# Nanobody variants against a coffee lipid-transfer protein

The target is the non-specific lipid-transfer protein of Coffea arabica.

Target sequence: MAKTTVHCYVWLIVATALIVRPSKAFDCIGAQQELIPCLSYLQAADPTPSIECCSGAQDVANSANSSKDDLQSACQCLKSAAQTYPDINYDNAKQLPALCNVNLNITIDPNIDCTKL

Starting nanobody, numbered sequentially: QVQLQESGGGLVQAGGSLRLSCAASGRIDSNTIFGWFRQAPGKEREFVATINWSDGKTYYTDSVKGRFTISRDNAKNTVYLQMNSLKPDDTAVYYCAAYVIRKTYSGTSRGLDYWGQGTQVTVSS

The predicted pose of the binder on its target:
Amino acid sequence: MAKTTVHCYVWLIVATALIVRPSKAFDCIGAQQELIPCLSYLQAADPTPSIECCSGAQDVANSANSSKDDLQSACQCLKSAAQTYPDINYDNAKQLPALCNVNLNITIDPNIDCTKL
Amino acid sequence: QVQLQESGGGLVQAGGSLRLSCAASGRIDSNTIFGWFRQAPGKEREFVATINWSDGKTYYTDSVKGRFTISRDNAKNTVYLQMNSLKPDDTAVYYCAAYVIRKTYSGTSRGLDYWGQGTQVTVSS
Repeated sequence: MAKTTVHCYVWLIVATALIVRPSKAFDCIGAQQELIPCLSYLQAADPTPSIECCSGAQDVANSANSSKDDLQSACQCLKSAAQTYPDINYDNAKQLPALCNVNLNITIDPNIDCTKL
Repeated sequence: QVQLQESGGGLVQAGGSLRLSCAASGRIDSNTIFGWFRQAPGKEREFVATINWSDGKTYYTDSVKGRFTISRDNAKNTVYLQMNSLKPDDTAVYYCAAYVIRKTYSGTSRGLDYWGQGTQVTVSS
């Protein structure tokens, strides 16, 4: 009696379904909405960012880090947004990613050149 | 430009419900985010919820998720906060706020940060 050992040849029809997703522009309005819990820290009313602020910062960082174009768009978004609020403490803004343990290669700085990211 | 007036606060027993209203007068730009904040005595002001005026997208602080619902009625220029299953820890002055979000990066407009006068919510045990 011959034992047939079936080697599973991987007949993977690798359907390389190129999932061509439409390019998402960075959602500047949504990002600003998510970062509203950060305003008390950014305006130096609170000494540290809240849990809700850090959660929003992580979501924004995930979106910004999706591509170089998104990072540059996020940079321009946050730079412009900071200019619309009174009393932004830019030292607090600079420290926010580290305090929230968020990996983001931009800072809110009125002199940042977003094209060199 | 935008004036905000809160109403609907009051005294309620724990487990009860209240609905706060924030009536906006003046011009409301489509890029406006409305929010509710609260401040208990001796505590820092706390974020509660936001709603995008245009598309209705919402965010909540974790302590109110599942209990509070922010909503808007564009025809009445009003934002609501439905507060269910109230706890004594929800006792605070509740403030409505409006933030005008810019789509452009030009920086030509002043950021606008409007606050109501607040409405007291007291939850007794």

Every structure and binding verdict here comes from computation rather than experiment.

## CDR3 and CDR2 contacts

The first variant is Y105W/S109N. Binder Tyr105 rests on target Ser80 and hydrogen-bonds to it through the backbone, while binder Ser109 grazes target Thr84. The predicted bond with the target is weaker than in the starting design, which remains the working design. No reliable pose emerges, so the cause is unclear.

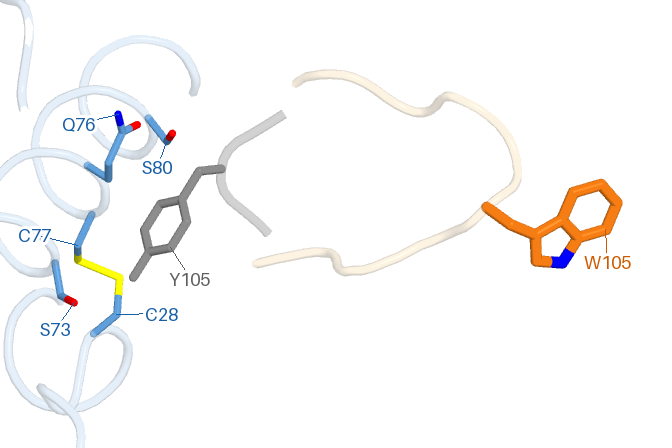
Y105W on the earlier pose near target Gln76, Cys77 and Ser80, with the old side chain gray, the new one orange and target residues blue. Here and below, any dashes link polar atoms that lie close in one sampled model; the description keeps to bonds found in a majority of the models.

N52D/T58S changes binder Asn52, which brushes target Ile29 and Gln33, and binder Thr58, which also brushes that glutamine. This variant is predicted to be a weaker binder than the working design. Its placement is uncertain, and such faint original contacts do not explain the loss.

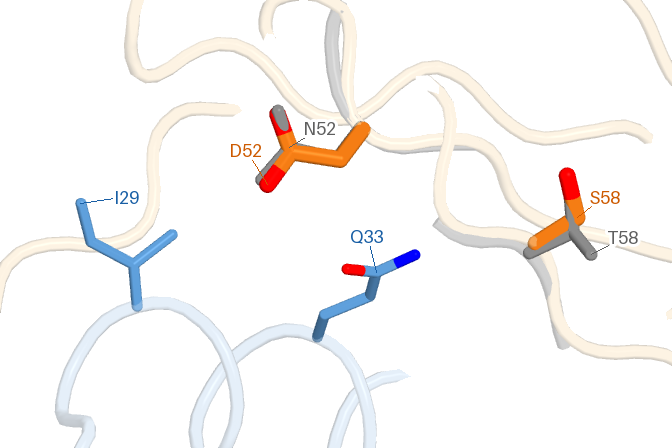
N52D/T58S on the earlier pose, beside target Ile29 and Gln33.

In K103D/R110K, binder Lys103 starts against target Ile29, and binder Arg110 just reaches target Thr84. The pair greatly improves predicted affinity and becomes the working design. Neither new residue holds a steady contact, and binder Tyr99 leaves target Tyr85. Removing positive charge beside a hydrophobic residue may help, but the contacts do not account for the gain.

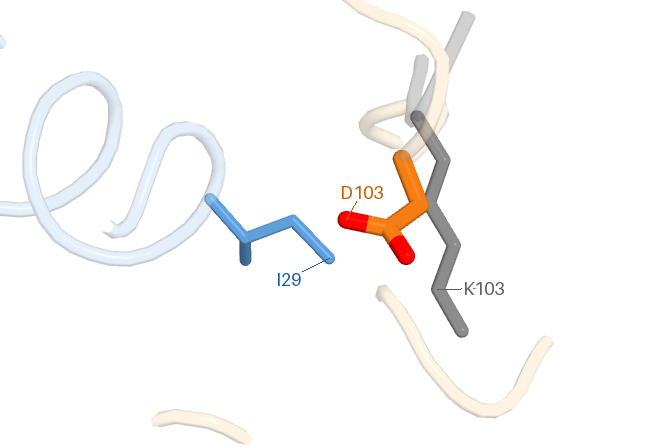
K103D beside target Ile29.

## Position 99 and the surrounding loops

Y99W enlarges binder Tyr99, which lies on target Ile36 and Leu39. The computed verdict is an improved binder, and Trp99 is carried forward. It keeps the same partners, while binder Phe37 now meets target Ile36. A ring without a hydroxyl probably suits this hydrophobic patch better.

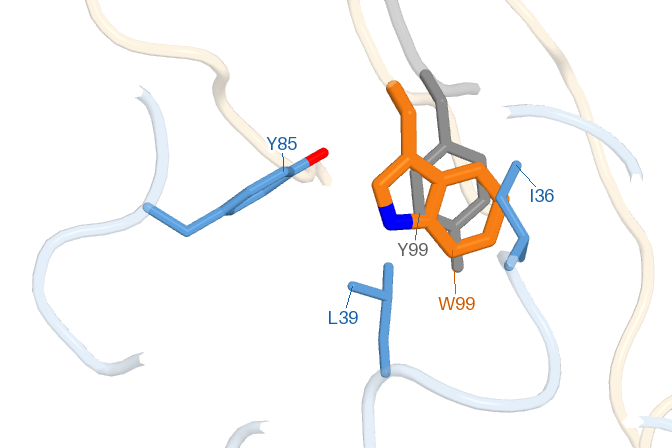
Y99W with target Ile36, Leu39 and Tyr85.

Next comes T50L/K57H/Y105M. Binder Thr50 hydrogen-bonds to target Gln33 and touches Ile36, binder Lys57 has a backbone hydrogen bond with that glutamine, and binder Tyr105 now leans on target Gln83. The modelled bond is far weaker than in the working design. The pose shifts, with binder Met105 landing on target Cys28, Ser73 and Cys77. Binder Leu50 keeps target Ile36, but the hydrogen bonds from positions 50 and 57 to target Gln33 disappear, plausibly outweighing the new packing.

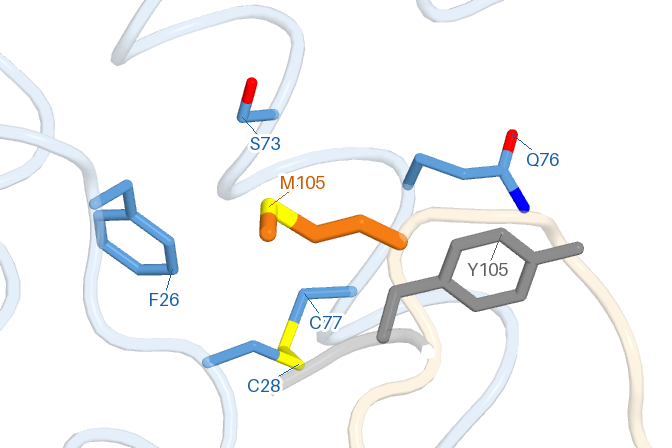
Y105M near target Cys28, Ser73 and Cys77, with the old binder laid onto the new pose.

W99Y/D103R/K110R replaces binder Trp99, on target Ile36 and Leu39; binder Asp103, skimming target Cys28 and Ile29; and binder Lys110, which has no steady partner. The variant is expected to be a much weaker binder. Binder Tyr99 adds target Tyr85, binder Arg103 lies on target Ile29, and binder Arg110 grazes target Gln83. This nearly recreates the starting sequence, so it probably surrenders the earlier gains despite making more contact.

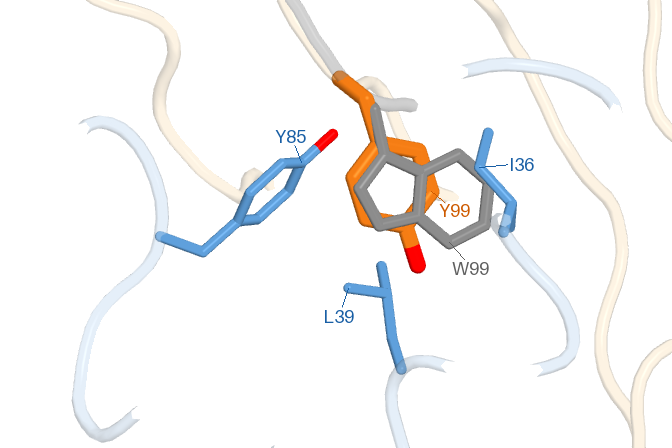
W99Y with target Ile36, Leu39 and Tyr85.

W99F alone shrinks the binder ring lying on target Ile36 and Leu39. It leaves predicted affinity about as is, and Trp99 stays. Phe99 keeps those partners and adds target Tyr85. Since phenylalanine matches tryptophan where tyrosine falls short, the hydroxyl seems to matter more than ring size.

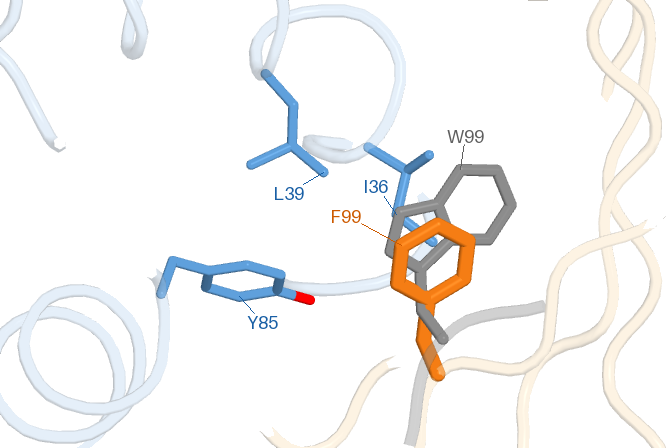
W99F with target Ile36, Leu39 and Tyr85.

## CDR3 along the target helices

D103G/T104S trims binder Asp103, lightly touching target Cys28 and Ile29, and binder Thr104, which lacks a steady contact. The predicted verdict is a severely impaired binder. No dependable pose is found; glycine may leave the loop too flexible.

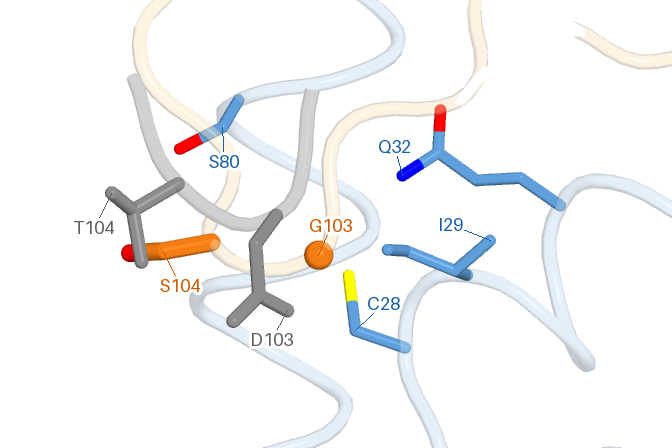
D103G/T104S on the earlier pose, near target Cys28, Ile29 and Ser80.

W99F/T104P/L112H alters binder Trp99, on target Ile36 and Leu39, along with binder Thr104 and Leu112, neither steadily engaged. The predicted bond is stronger, making this the working design. Binder Phe99 adds target Tyr85, binder Pro104 settles on target Gln76, Cys77 and Ser80, and binder His112 brushes target Thr84. Backbone hydrogen bonds form from binder Arg102 to target Ser80 and from binder Asp62 to target Glu52, although the latter pairs like charges. Binder Glu44 also moves away from the similarly charged target Asp46. W99F alone was neutral, so proline stiffening the loop is a plausible, unisolated explanation.

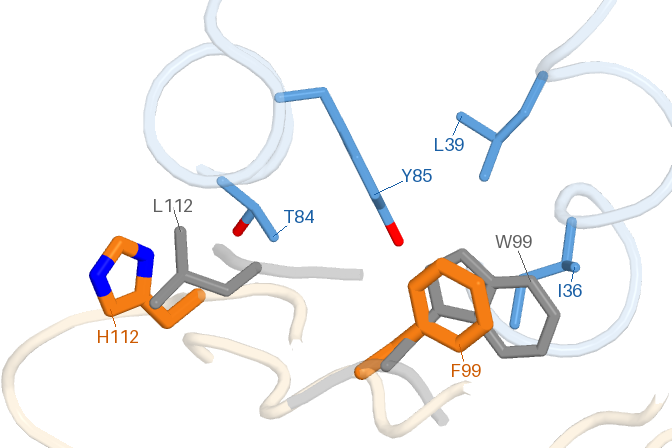
W99F/L112H with target Ile36, Leu39, Thr84 and Tyr85.

T50Q/D103E/P104K lengthens binder Thr50, at target Gln33 and Ile36; binder Asp103, now on target Cys28; and binder Pro104, on target Gln76, Cys77 and Ser80. This variant is predicted to bind far more weakly. It cannot be placed with confidence, perhaps because longer side chains fit these sites poorly.

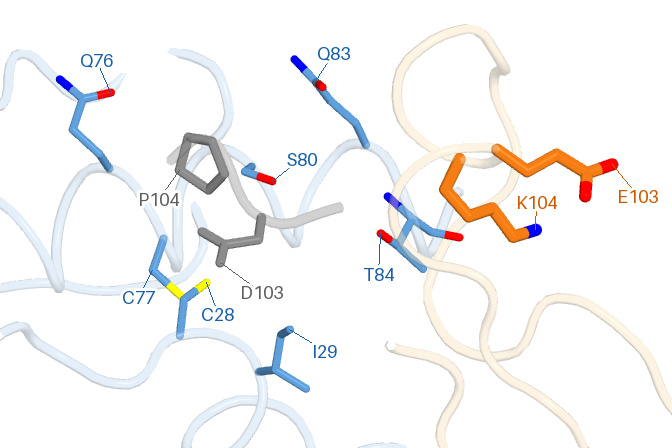
P104K/D103E on the earlier pose, near target Cys28, Gln76, Cys77 and Ser80.

N31F/P104Y/G111D changes binder Asn31, on target Ile29; binder Pro104, on target Gln76, Cys77 and Ser80; and binder Gly111, grazing target Thr84. The set weakens predicted affinity. Phe31 and Asp111 keep their predecessors' partners, but binder Tyr104 merely skims target Cys28, and binder Arg102 loses its backbone bond to target Ser80. Losing the proline's packing is a likely contributor.

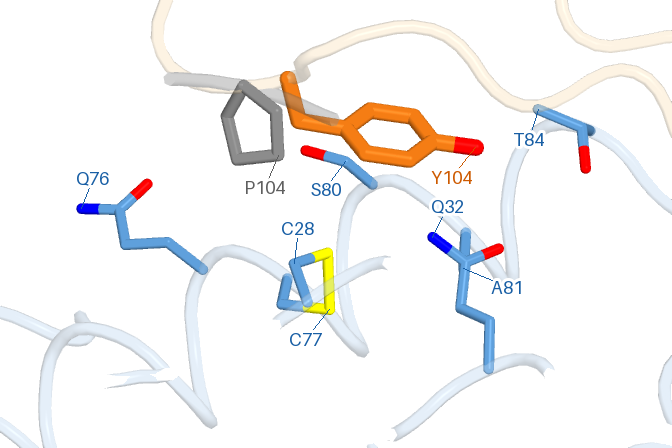
P104Y near target Cys28, Gln76, Cys77 and Ser80.

## CDR1, CDR2 and the base of CDR3

I33Q/F99E puts polar groups in place of binder Ile33, on target Gln33 and Ile36, and binder Phe99, on target Ile36, Leu39 and Tyr85. The computed verdict is a greatly impaired binder. No convincing pose results. Burying an amide and a charge against this hydrophobic patch would probably be costly.

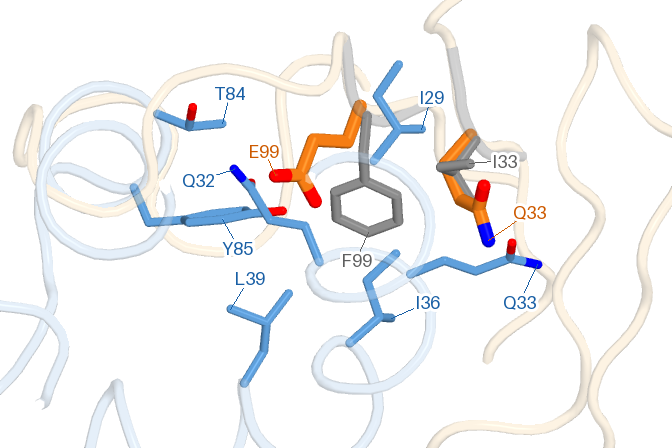
F99E/I33Q on the earlier pose, near target Gln33, Ile36, Leu39 and Tyr85.

F99Y/D103K/P104E replaces binder Phe99 on that same patch, binder Asp103 on target Cys28, and binder Pro104 on target Gln76, Cys77 and Ser80. The modelled bond is far weaker. The pose is unresolved, but the result fits earlier losses on restoring Tyr99, making position 103 basic or removing the proline.

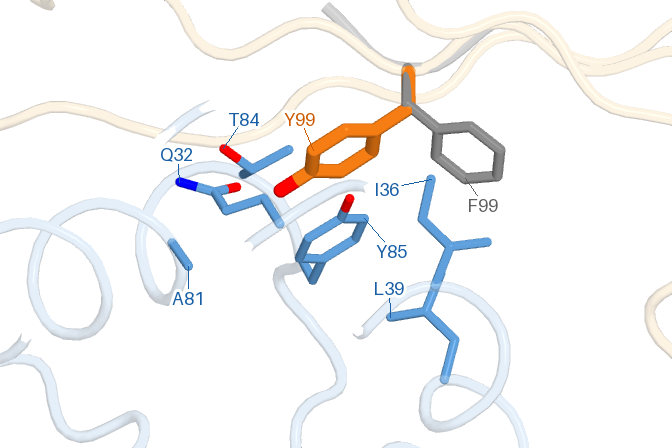
F99Y on the earlier pose, near target Ile36, Leu39 and Tyr85.

T50H/R102I changes binder Thr50, hydrogen-bonded to target Gln33 and touching Ile36, and binder Arg102, hydrogen-bonded to target Gln83 and, through the backbone, Ser80. The variant is expected to be a far weaker binder. Its pose is unreliable, though isoleucine cannot supply arginine's side-chain hydrogen bond and histidine may crowd the threonine's site.

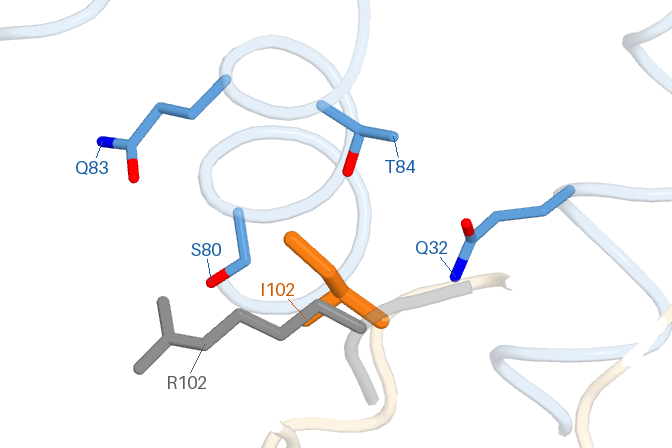
R102I near target Gln32, Ser80 and Gln83.

F99L/I101V/P104G shrinks binder Phe99, on target Ile36, Leu39 and Tyr85; binder Ile101, on target Ile29 and Gln32; and binder Pro104, on target Gln76, Cys77 and Ser80. The combination lowers predicted affinity. Binder Val101 keeps its partners, but binder Leu99 retains only target Ile36, and binder Gly104 just brushes target Cys28, Gln76 and Cys77. Thinner packing probably explains the loss.

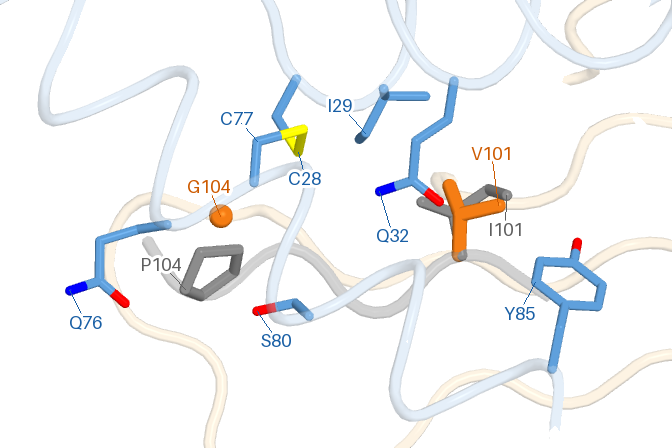
P104G/I101V near target Ile29, Gln32, Gln76 and Cys77.

D55N/I101L/D113L swaps binder Ile101, on target Ile29 and Gln32, and binder Asp55 and Asp113, which have no steady partners. The predicted verdict is an improved binder, and it becomes the working design. Binder Leu101 keeps the same neighbours, Asn55 stays unengaged and binder Leu113 grazes target Tyr85, while binder Arg102 loses its backbone bond to target Ser80. The contacts explain little; shedding negative charge against an acidic target may help.

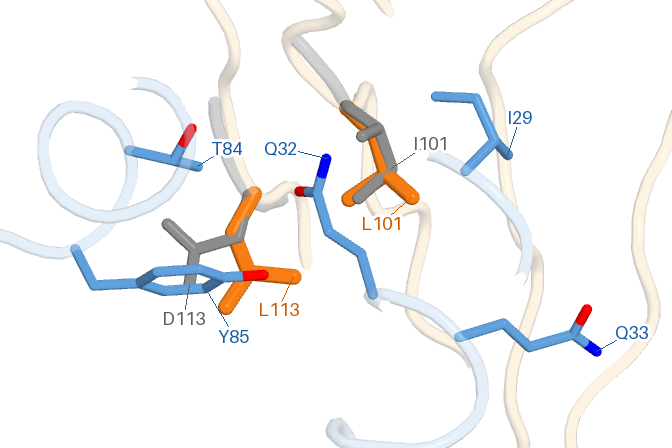
I101L/D113L with target Ile29, Gln32 and Tyr85.

## CDR2 at target Glu34

Y59F removes the hydroxyl from binder Tyr59, which rests on target Gln33 and Glu34 and hydrogen-bonds to the glutamate. The predicted bond is about as strong as in the working design, so Tyr59 stays. Phe59 keeps the packing without the hydrogen bond, suggesting that this bond adds little.

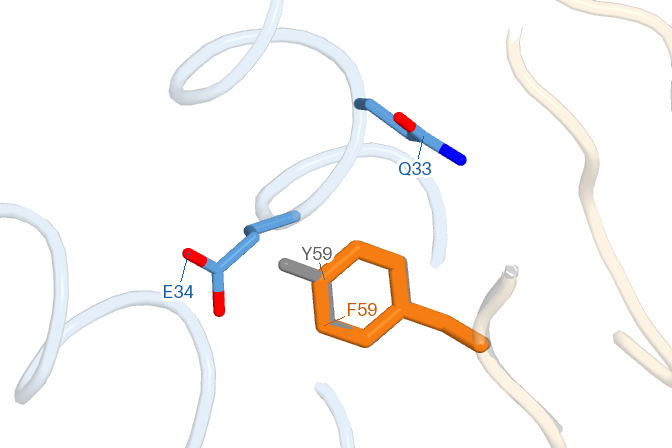
Y59F with target Gln33 and Glu34.

Y59K puts a positive charge in place of the same tyrosine at target Gln33 and Glu34. The variant is essentially no different in predicted binding and is not adopted. Binder Lys59 keeps the packing, and both it and binder Lys57 form salt bridges with target Glu34. The cost of stripping water from these charges may cancel their attraction.

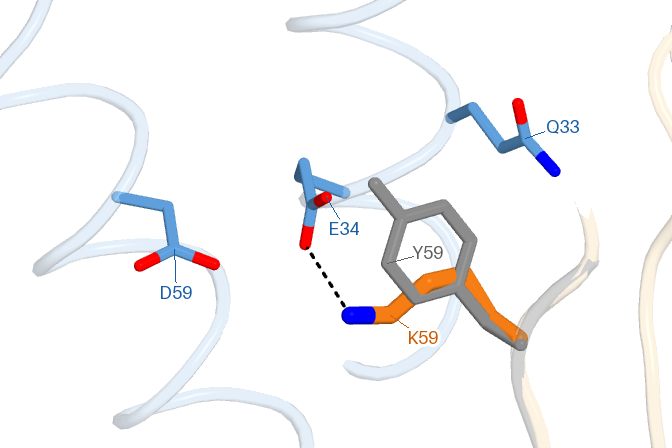
Y59K with target Gln33, Glu34 and Asp59.

## What the predictions favor

The best design carries D55N/Y99F/I101L/K103D/T104P/R110K/L112H/D113L. It has a confidently modelled interface and is predicted to bind far better than the start.

Final sequence: QVQLQESGGGLVQAGGSLRLSCAASGRIDSNTIFGWFRQAPGKEREFVATINWSNGKTYYTDSVKGRFTISRDNAKNTVYLQMNSLKPDDTAVYYCAAFVLRDPYSGTSKGHLYWGQGTQVTVSS

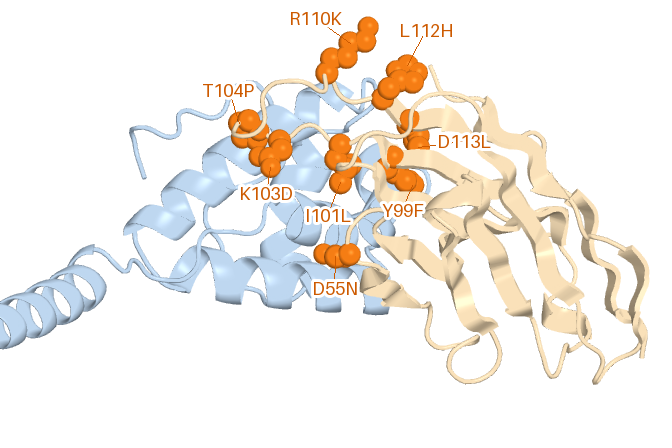
The final complex, with the target pale blue, the binder pale orange and side chains that differ from the start as orange spheres.

The predictions favor hydrophobic cover around target Ile36, Leu39 and Tyr85: phenylalanine or tryptophan at binder position 99, supported by binder Ile33 and Phe37. An aliphatic side chain at binder position 101 suits target Ile29 and Gln32.

Along CDR3, they favor Arg102 for hydrogen bonds to target Ser80 and Gln83, a short Asp103 beside target Cys28 and Ile29, and a rigid Pro104 against target Gln76, Cys77 and Ser80. In CDR2, the small, polar Thr50 bonds to target Gln33, while binder position 59 accepts tyrosine, phenylalanine or lysine.

Predicted losses accompany tyrosine, leucine or glutamate at binder position 99, larger residues at 50, and replacement of Arg102, Asp103 or Pro104. Apart from Tyr99, these were tried only in combination, so their individual costs remain inferences.